A histidine sits on a loop just past the end of a largely hydrophobic helix, offering a polar ring beside a greasy surface. This is the site in question on a predicted nucleic acid-binding protein from Eubacteriales that contains a PIN domain, and the binder is a nanobody (VHH). All structures and effects described here come from a computer model's assessment of the interface, not from measurement.

Target sequence: MIICNSGPLITLSKIGYLHLLPAIFGRIFIPEAVYNEVVENGAGLPGAEEVRNADFIRVLKVENQLAVNILLGHLDLGETEVIVLAKEKNAKAVLLDDRKARTYARGADIEVFGTMFVLYSGLRRGLIKDSYEELLTKLHRAGMRIADHIVARLYEQ

Starting nanobody: QVQLQESGGGLVQAGGSLRLSCAGSGRTLSTYILAWFRQAPGKEREFVSSISARGGVTVYRDSVKGRFTIARDNAANAVYLQMNSLKPEDTAVYYCAAYDVLSGQGYWGQGTQVTVSS

Co-folded model of the target and the binder:
Amino acid sequence: MIICNSGPLITLSKIGYLHLLPAIFGRIFIPEAVYNEVVENGAGLPGAEEVRNADFIRVLKVENQLAVNILLGHLDLGETEVIVLAKEKNAKAVLLDDRKARTYARGADIEVFGTMFVLYSGLRRGLIKDSYEELLTKLHRAGMRIADHIVARLYEQ
Amino acid sequence: QVQLQESGGGLVQAGGSLRLSCAGSGRTLSTYILAWFRQAPGKEREFVSSISARGGVTVYRDSVKGRFTIARDNAANAVYLQMNSLKPEDTAVYYCAAYDVLSGQGYWGQGTQVTVSS
Repeated sequence: MIICNSGPLITLSKIGYLHLLPAIFGRIFIPEAVYNEVVENGAGLPGAEEVRNADFIRVLKVENQLAVNILLGHLDLGETEVIVLAKEKNAKAVLLDDRKARTYARGADIEVFGTMFVLYSGLRRGLIKDSYEELLTKLHRAGMRIADHIVARLYEQ
Repeated sequence: QVQLQESGGGLVQAGGSLRLSCAGSGRTLSTYILAWFRQAPGKEREFVSSISARGGVTVYRDSVKGRFTIARDNAANAVYLQMNSLKPEDTAVYYCAAYDVLSGQGYWGQGTQVTVSS
């Protein structure tokens, strides 16, 4: 079971690679807060239609509101629900990009993947046809804050 | 299992101060995020303040910022809420709460009554 935050969904949608998620992980789970952020509050923006129509995405409700209310303010609502849902469901891993959120997930004994892992895996599987310059341009336009040399390393060997 | 016991509630006049304490037993709380909530008659339980496991991050409800201070003492296995400049609107049962991100376990205390008279 892999639980995904909004950041990877939005970024992958903007760069045209949301389909990497089912190819790598199969079914993806998201909390209601992430669905609301991307689909409802993000209506008309990149990711909204893609996530709404994705049959590989399952939306789950977080039940532990004590945990949500305690973590809120330390993390945003989407990140909070990803971590709380992962503990509720004994999920093996989460998809998170934010450094603070990743630190909390590791402290909760949850394996953490990010958008860059998805892109690396997509390249190794031959699922990404963009060159280094094309992918770098797409990532910058999508607003992903990542050093150019880290993107370049995805294309090495 | 963790048990939480609050103390320090009572009756105080507006503008006064109280210090709430919450002692944990059964397990050390050093890995827990600790928090205070409150519930006024006829209202839902609401968040007041929280403090991270290492104490470096504190969060406050807007209506109590600058008046209330949360602190923890891991050696004493306890969390405190210093409440200054109390208002009648602060009248509620105050609950201690704890959540451990590693185990996914959370606990409530029994509550302590705070009454602020005008």

Numbering runs sequentially along each chain and follows no antibody scheme. Mutations are always in the nanobody. At the start, its framework, CDR1 and CDR3 lie against the target helix bearing L66, A67, N69, I70 and L71. CDR2 meets the target's G73 and H74, and CDR3 also reaches the target's K87, A108 and D109. Each variant is made from the current lead and compared with it, beginning with the starting sequence.

Y99H changes the CDR3 tyrosine that rests on the target's A67, I70 and L71. By the model, this variant is far less likely to bind. No dependable pose emerges, so its contacts cannot be read. A smaller, more polar ring is presumably a poor cover for this hydrophobic patch.

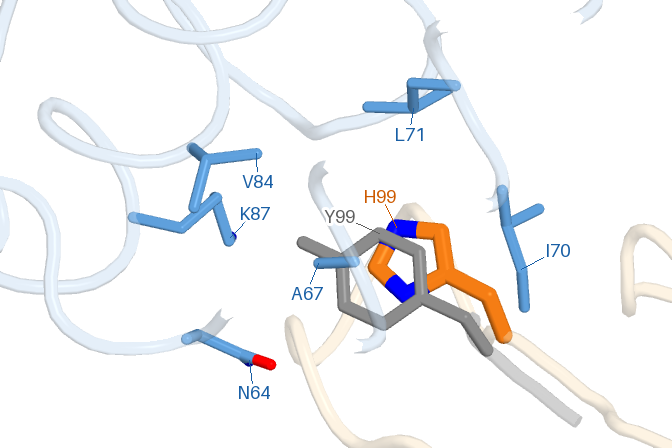
Y99H near the target's A67, I70 and L71, with the old side chain gray, the new one orange and target residues blue. Only one of the repeated predictions is pictured each time, with dashes for its possible hydrogen bonds; some don't hold up in repeat predictions, and the text doesn't count them.

V101A trims a CDR3 valine that touches the target's A108. The predicted chance of binding hardly moves. Alanine still reaches A108, and the backbone of nanobody G104 gains a hydrogen bond to the target's N64. The valine's extra methyl groups seem to contribute little here.

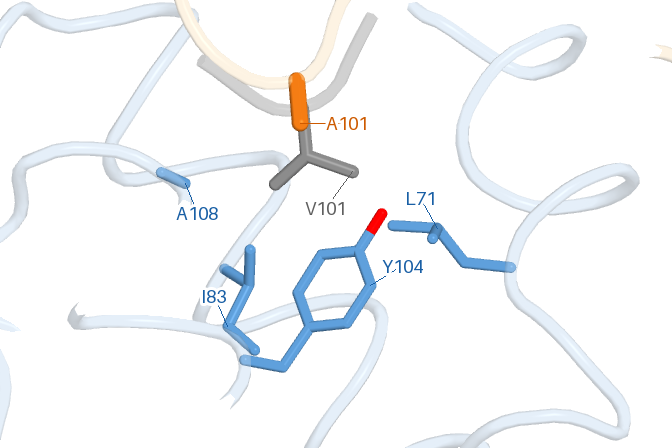
V101A with the target's L71, Y104 and A108.

V59H replaces a CDR2 valine lying against the target's G73 and H74. The model rates the result less likely to bind. The histidine touches G73 and hydrogen-bonds to its backbone but loses H74, which suggests that the new bond does not repay the lost nonpolar contact.

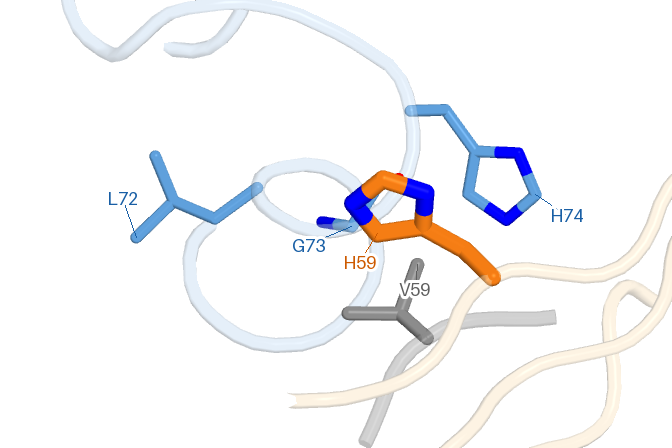
V59H beside the target's L72, G73 and H74.

S50N lengthens the CDR2 serine that hydrogen-bonds to the target's H74. Binding becomes less likely, by the model. Asparagine keeps that bond and adds one to the backbone of target I70, so the contacts alone do not explain the decline. The larger amide may fit awkwardly where a hydroxyl sufficed.

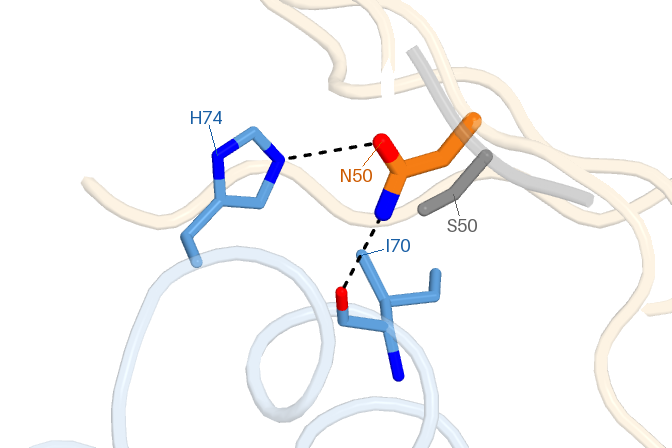
S50N with the target's I70 and H74.

Y99E/L102S alters the tyrosine on the target's A67, I70 and L71, along with a CDR3 leucine that touches target A108 and D109 and hydrogen-bonds through its backbone to K87. The pair is predicted to be much less likely to bind, and the model cannot place it with confidence. A charge on the hydrophobic patch is a plausible cause, though the serine may share the blame.

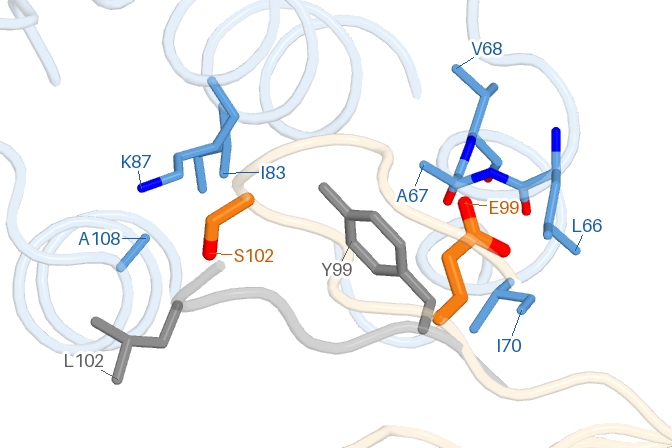
Y99E/L102S laid onto the earlier design's pose, near the target's A67, I70, K87 and A108.

I33V/L102P shortens a CDR1 isoleucine on the target's I70 and L71 and puts proline in place of that same CDR3 leucine. The model finds this variant more likely to bind, and it becomes the current lead. V33 keeps I70 and L71 and adds target H74. P102 retains the backbone bond to K87 but gives up A108 and D109, while nanobody V101 shifts from the target's A108 to its L71 and Y104. Proline may help shape the loop, but the mutations' contributions cannot be separated.

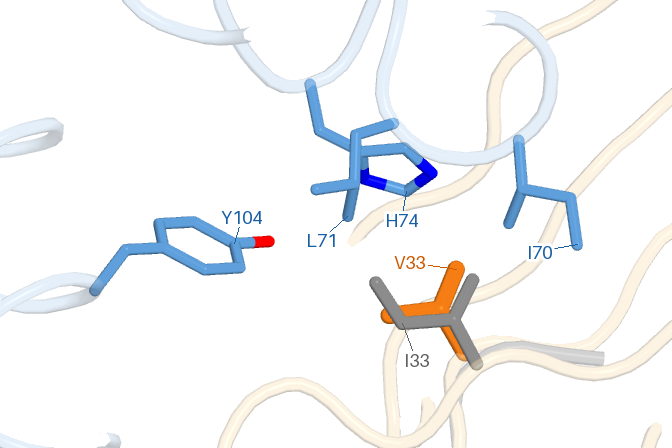
I33V with the target's I70, L71, H74 and Y104.

P102V exchanges the new proline, whose backbone bonds to the target's K87, for valine. The modelled likelihood of binding falls. The K87 bond survives, but nanobody V101 slips from target Y104 back to A108, and V33 loses target L71. In this background, proline appears to help by positioning its neighbors.

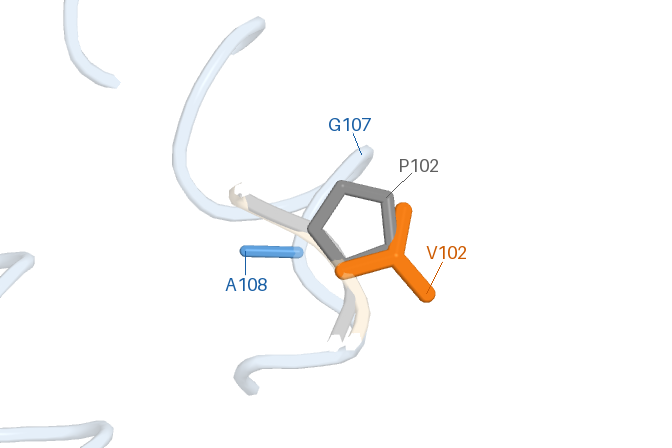
P102V beside the target's G107 and A108.

V57S puts a hydroxyl where a CDR2 valine leans on the target's H74. This variant is more likely to bind, by the model, and takes over as the current lead. Serine hydrogen-bonds to H74. An imidazole can donate or accept a hydrogen bond, so a polar partner probably suits this side of the ring better than a purely nonpolar one.

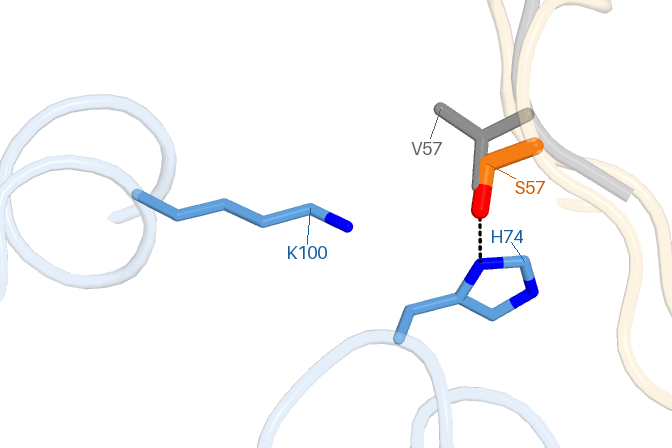
V57S with the target's H74 and K100.

A97M/P102S enlarges a CDR3 alanine that only grazes the target's L66 and I70, and replaces the proline bonded to target K87. The predicted chance of binding drops sharply. M97 contacts I70 and S102 keeps the backbone bond, but nanobody V33 and V101 both lose target L71. Crowding by methionine, a looser loop, or both could be responsible.

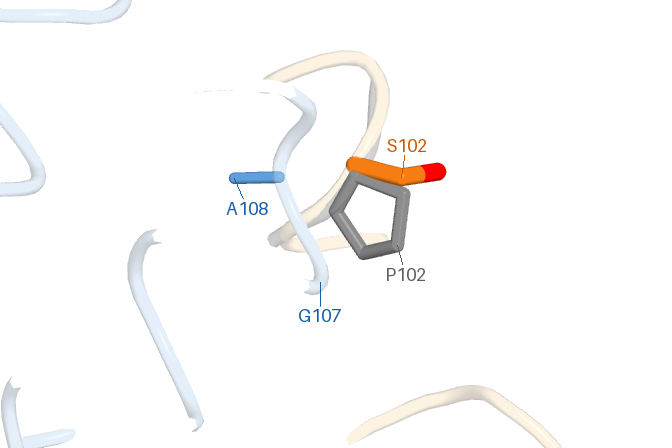
P102S beside the target's G107 and A108.

S50N/S52N changes the serine bonded to the target's H74 and a second CDR2 serine on the fringe of target H74 and Y104. Together they leave the nanobody far less likely to bind, by the model. N50 hydrogen-bonds to H74 and to the target backbone at I70 and L72, and both asparagines press against H74. S50N is already unfavorable alone, and adding another amide may overcrowd the histidine despite the extra bonds.

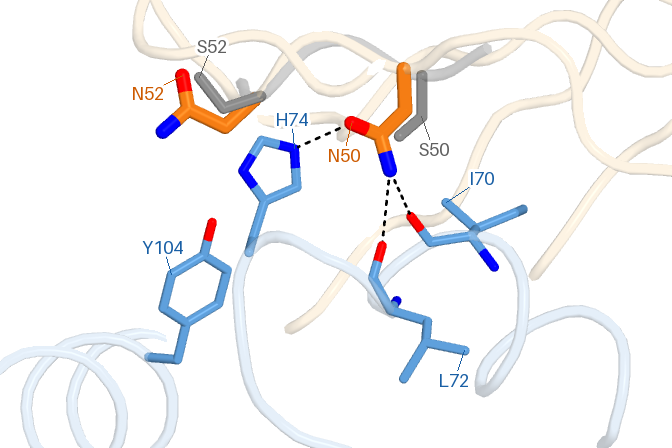
S50N/S52N with the target's I70, L72, H74 and Y104.

Y99I/G104T swaps the tyrosine on the target's A67, I70 and L71, plus a CDR3 glycine in marginal contact with target N64 and K87. The model judges binding much less likely. T104 touches K87 and makes a backbone hydrogen bond to N64. I99 holds A67 and I70 but misses L71, which nanobody V101 also loses. Uncovering L71 may be the cost, although the threonine's effect is not isolated.

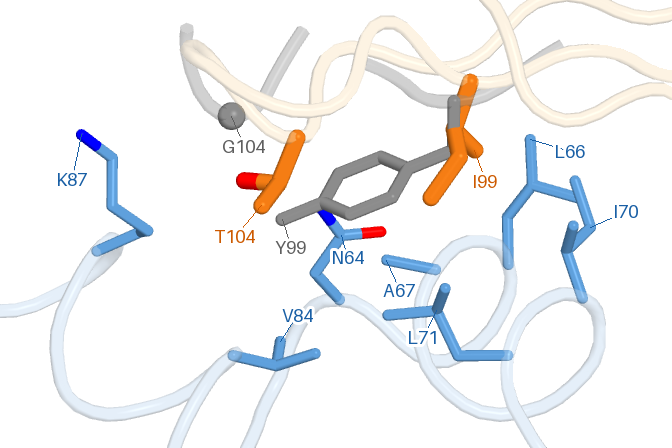
Y99I/G104T among the target's N64, A67, I70, L71 and K87.

I51A cuts back a CDR2 isoleucine that scarcely meets the target's H74. It is less likely to bind, according to the model. Alanine stays equally peripheral, and nanobody S52 now contacts H74, so the interface offers no clear explanation. This position usually faces the nanobody's core, and the isoleucine may support CDR2 from within.

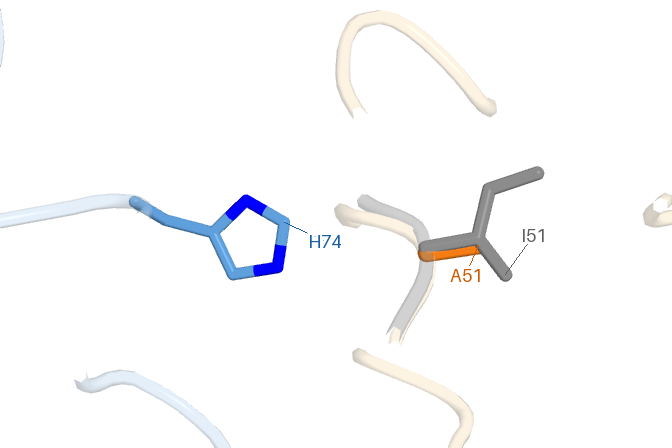
I51A near the target's H74.

V101L/G106I extends the valine on the target's L71 and Y104 and adds a side chain to a CDR3 glycine that just brushes target L66. Predicted binding becomes more likely, making this the current lead. L101 spans the target's L71, Y104 and A108, while I106 lies on its L66, A67 and I70. Framework F47 also gains target N69. Fuller coverage of hydrophobic surface is the probable reason, with the credit belonging to the pair.

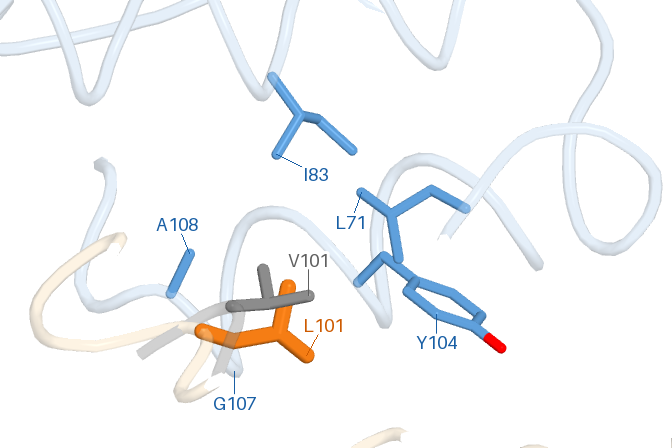
V101L with the target's L71, Y104, G107 and A108.

Y32L/S52N changes a CDR1 tyrosine with no consistent target contact and the serine at the edge of the target's H74 and Y104. The model sees about the same likelihood of binding, and the lead stays. L32 finds no steady partner and N52 remains marginal. Asparagine at 52 thus seems tolerable in this background, where position 50 is still serine.

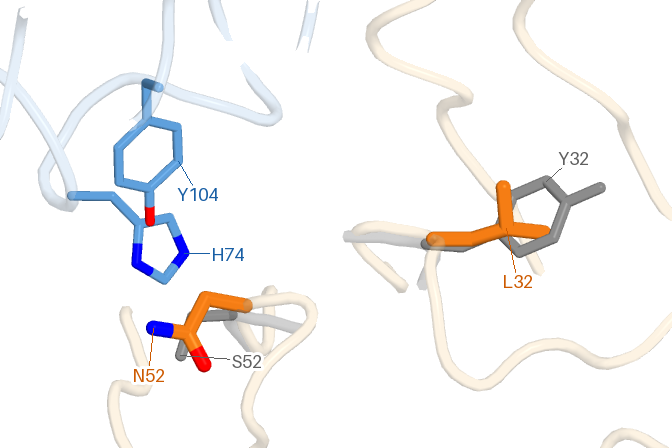
Y32L/S52N with the target's H74 and Y104.

A53P/P102V replaces a CDR2 alanine that makes no lasting target contact, together with the proline bonded to the target's K87. The variant is about as likely to bind as the current lead, by the model, and is not carried forward. P53 skims target Y104, V102 keeps the backbone bond, and nanobody S50 picks up target I70. Since P102V alone is unfavorable earlier, either P53 compensates or the intervening mutations make P102 less important.

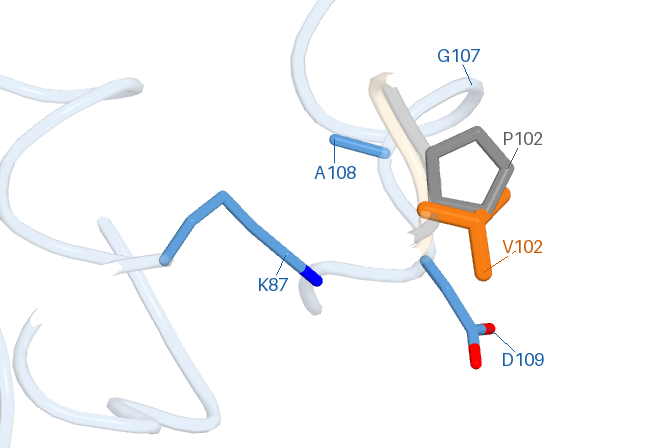
P102V with the target's K87, G107, A108 and D109.

Y99M/L101Y mutates the tyrosine on the target's A67, I70 and L71 and the leucine on its L71, Y104 and A108. The modelled prospect of binding falls steeply. Both new residues keep their predecessors' partners, and Y101 adds target G107, though nanobody A35 loses target I70. These contacts say little about so large a drop. Flexible methionine may substitute poorly for a flat ring, or Y101 may be too bulky.

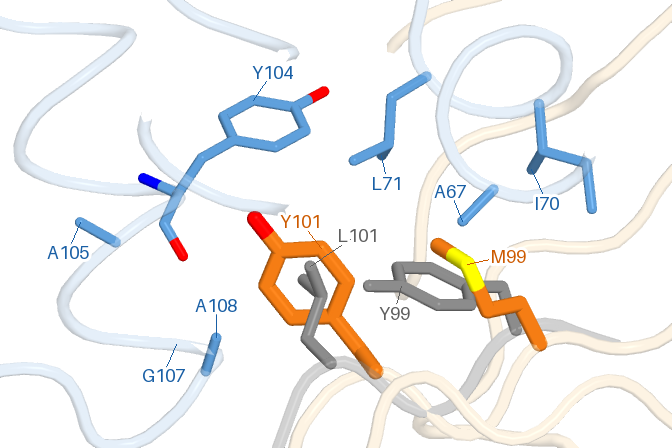
Y99M/L101Y with the target's A67, I70, L71, Y104, G107 and A108.

S52T/S57E alters the serine bordering the target's H74 and Y104 and the serine that hydrogen-bonds to H74. By the model, binding is neither appreciably more nor less likely, so the lead is unchanged. Both new side chains touch H74, and E57 keeps the hydrogen bond while forming a salt bridge with target K100. Nanobody L101, however, loses target Y104. Gains and losses may cancel, and an exposed salt bridge often adds little.

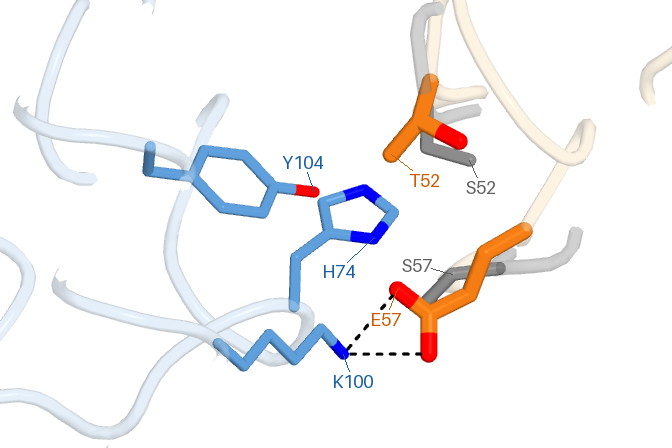
S52T/S57E with the target's H74, K100 and Y104.

Y99V puts a short, branched side chain in place of the tyrosine covering the target's A67, I70 and L71. The model makes this variant far less likely to bind. Valine reaches only I70. Because this is a lone mutation, it suggests that hydrophobicity is not enough here without the tyrosine's size and shape.

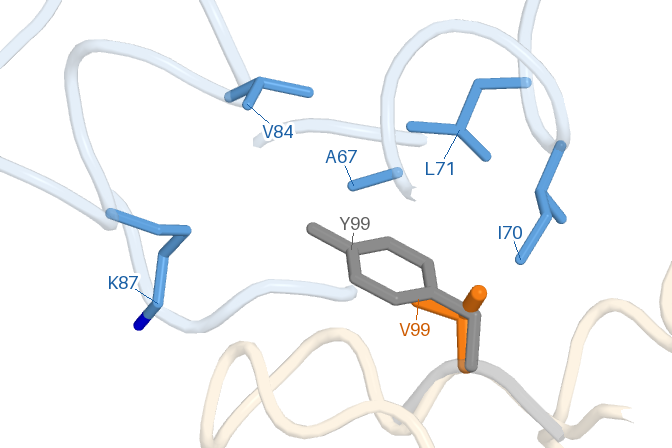
Y99V with the target's A67, I70, L71, V84 and K87.

The best design overall is the lead carrying I33V/V57S/V101L/L102P/G106I. By the model, it is far more likely to bind than the starting nanobody, and its interface is predicted with confidence.

Final nanobody: QVQLQESGGGLVQAGGSLRLSCAGSGRTLSTYVLAWFRQAPGKEREFVSSISARGGSTVYRDSVKGRFTIARDNAANAVYLQMNSLKPEDTAVYYCAAYDLPSGQIYWGQGTQVTVSS

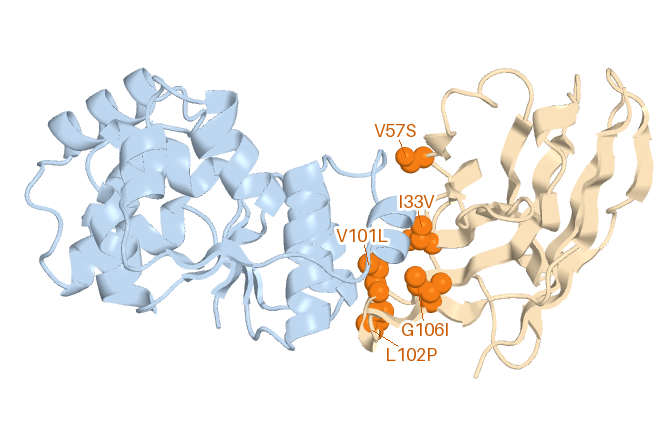
The whole final complex, with the target pale blue, the nanobody pale orange and the side chains that differ from the start as orange spheres.

The predictions favor broad hydrophobic coverage of the target helix from L66 to L71. Nanobody Y99 is central, since every variant that replaces it fares far worse. Around it, nanobody V33, A35, F37 and I106 converge on target I70, with W108 on target L66 and F47 on target N69. Mid-sized aliphatic side chains at nanobody 101 and 106 are favored as a pair, with L101 linking the target's L71, Y104 and A108. Position 102 bonds to target K87 through its backbone, and proline is a good choice there, although its advantage depends on context.

At the target's H74, the predictions favor small hydrogen-bonding serines at nanobody 50 and 57, with glutamate tolerated at 57 alongside T52. They also favor a nonpolar valine at 59 and keeping I51. They count against asparagine at 50, histidine at 59, the A97M/P102S combination and mutations that leave target L71 less covered. Extra hydrogen bonds or a salt bridge do not in themselves make predicted binding more likely at this site.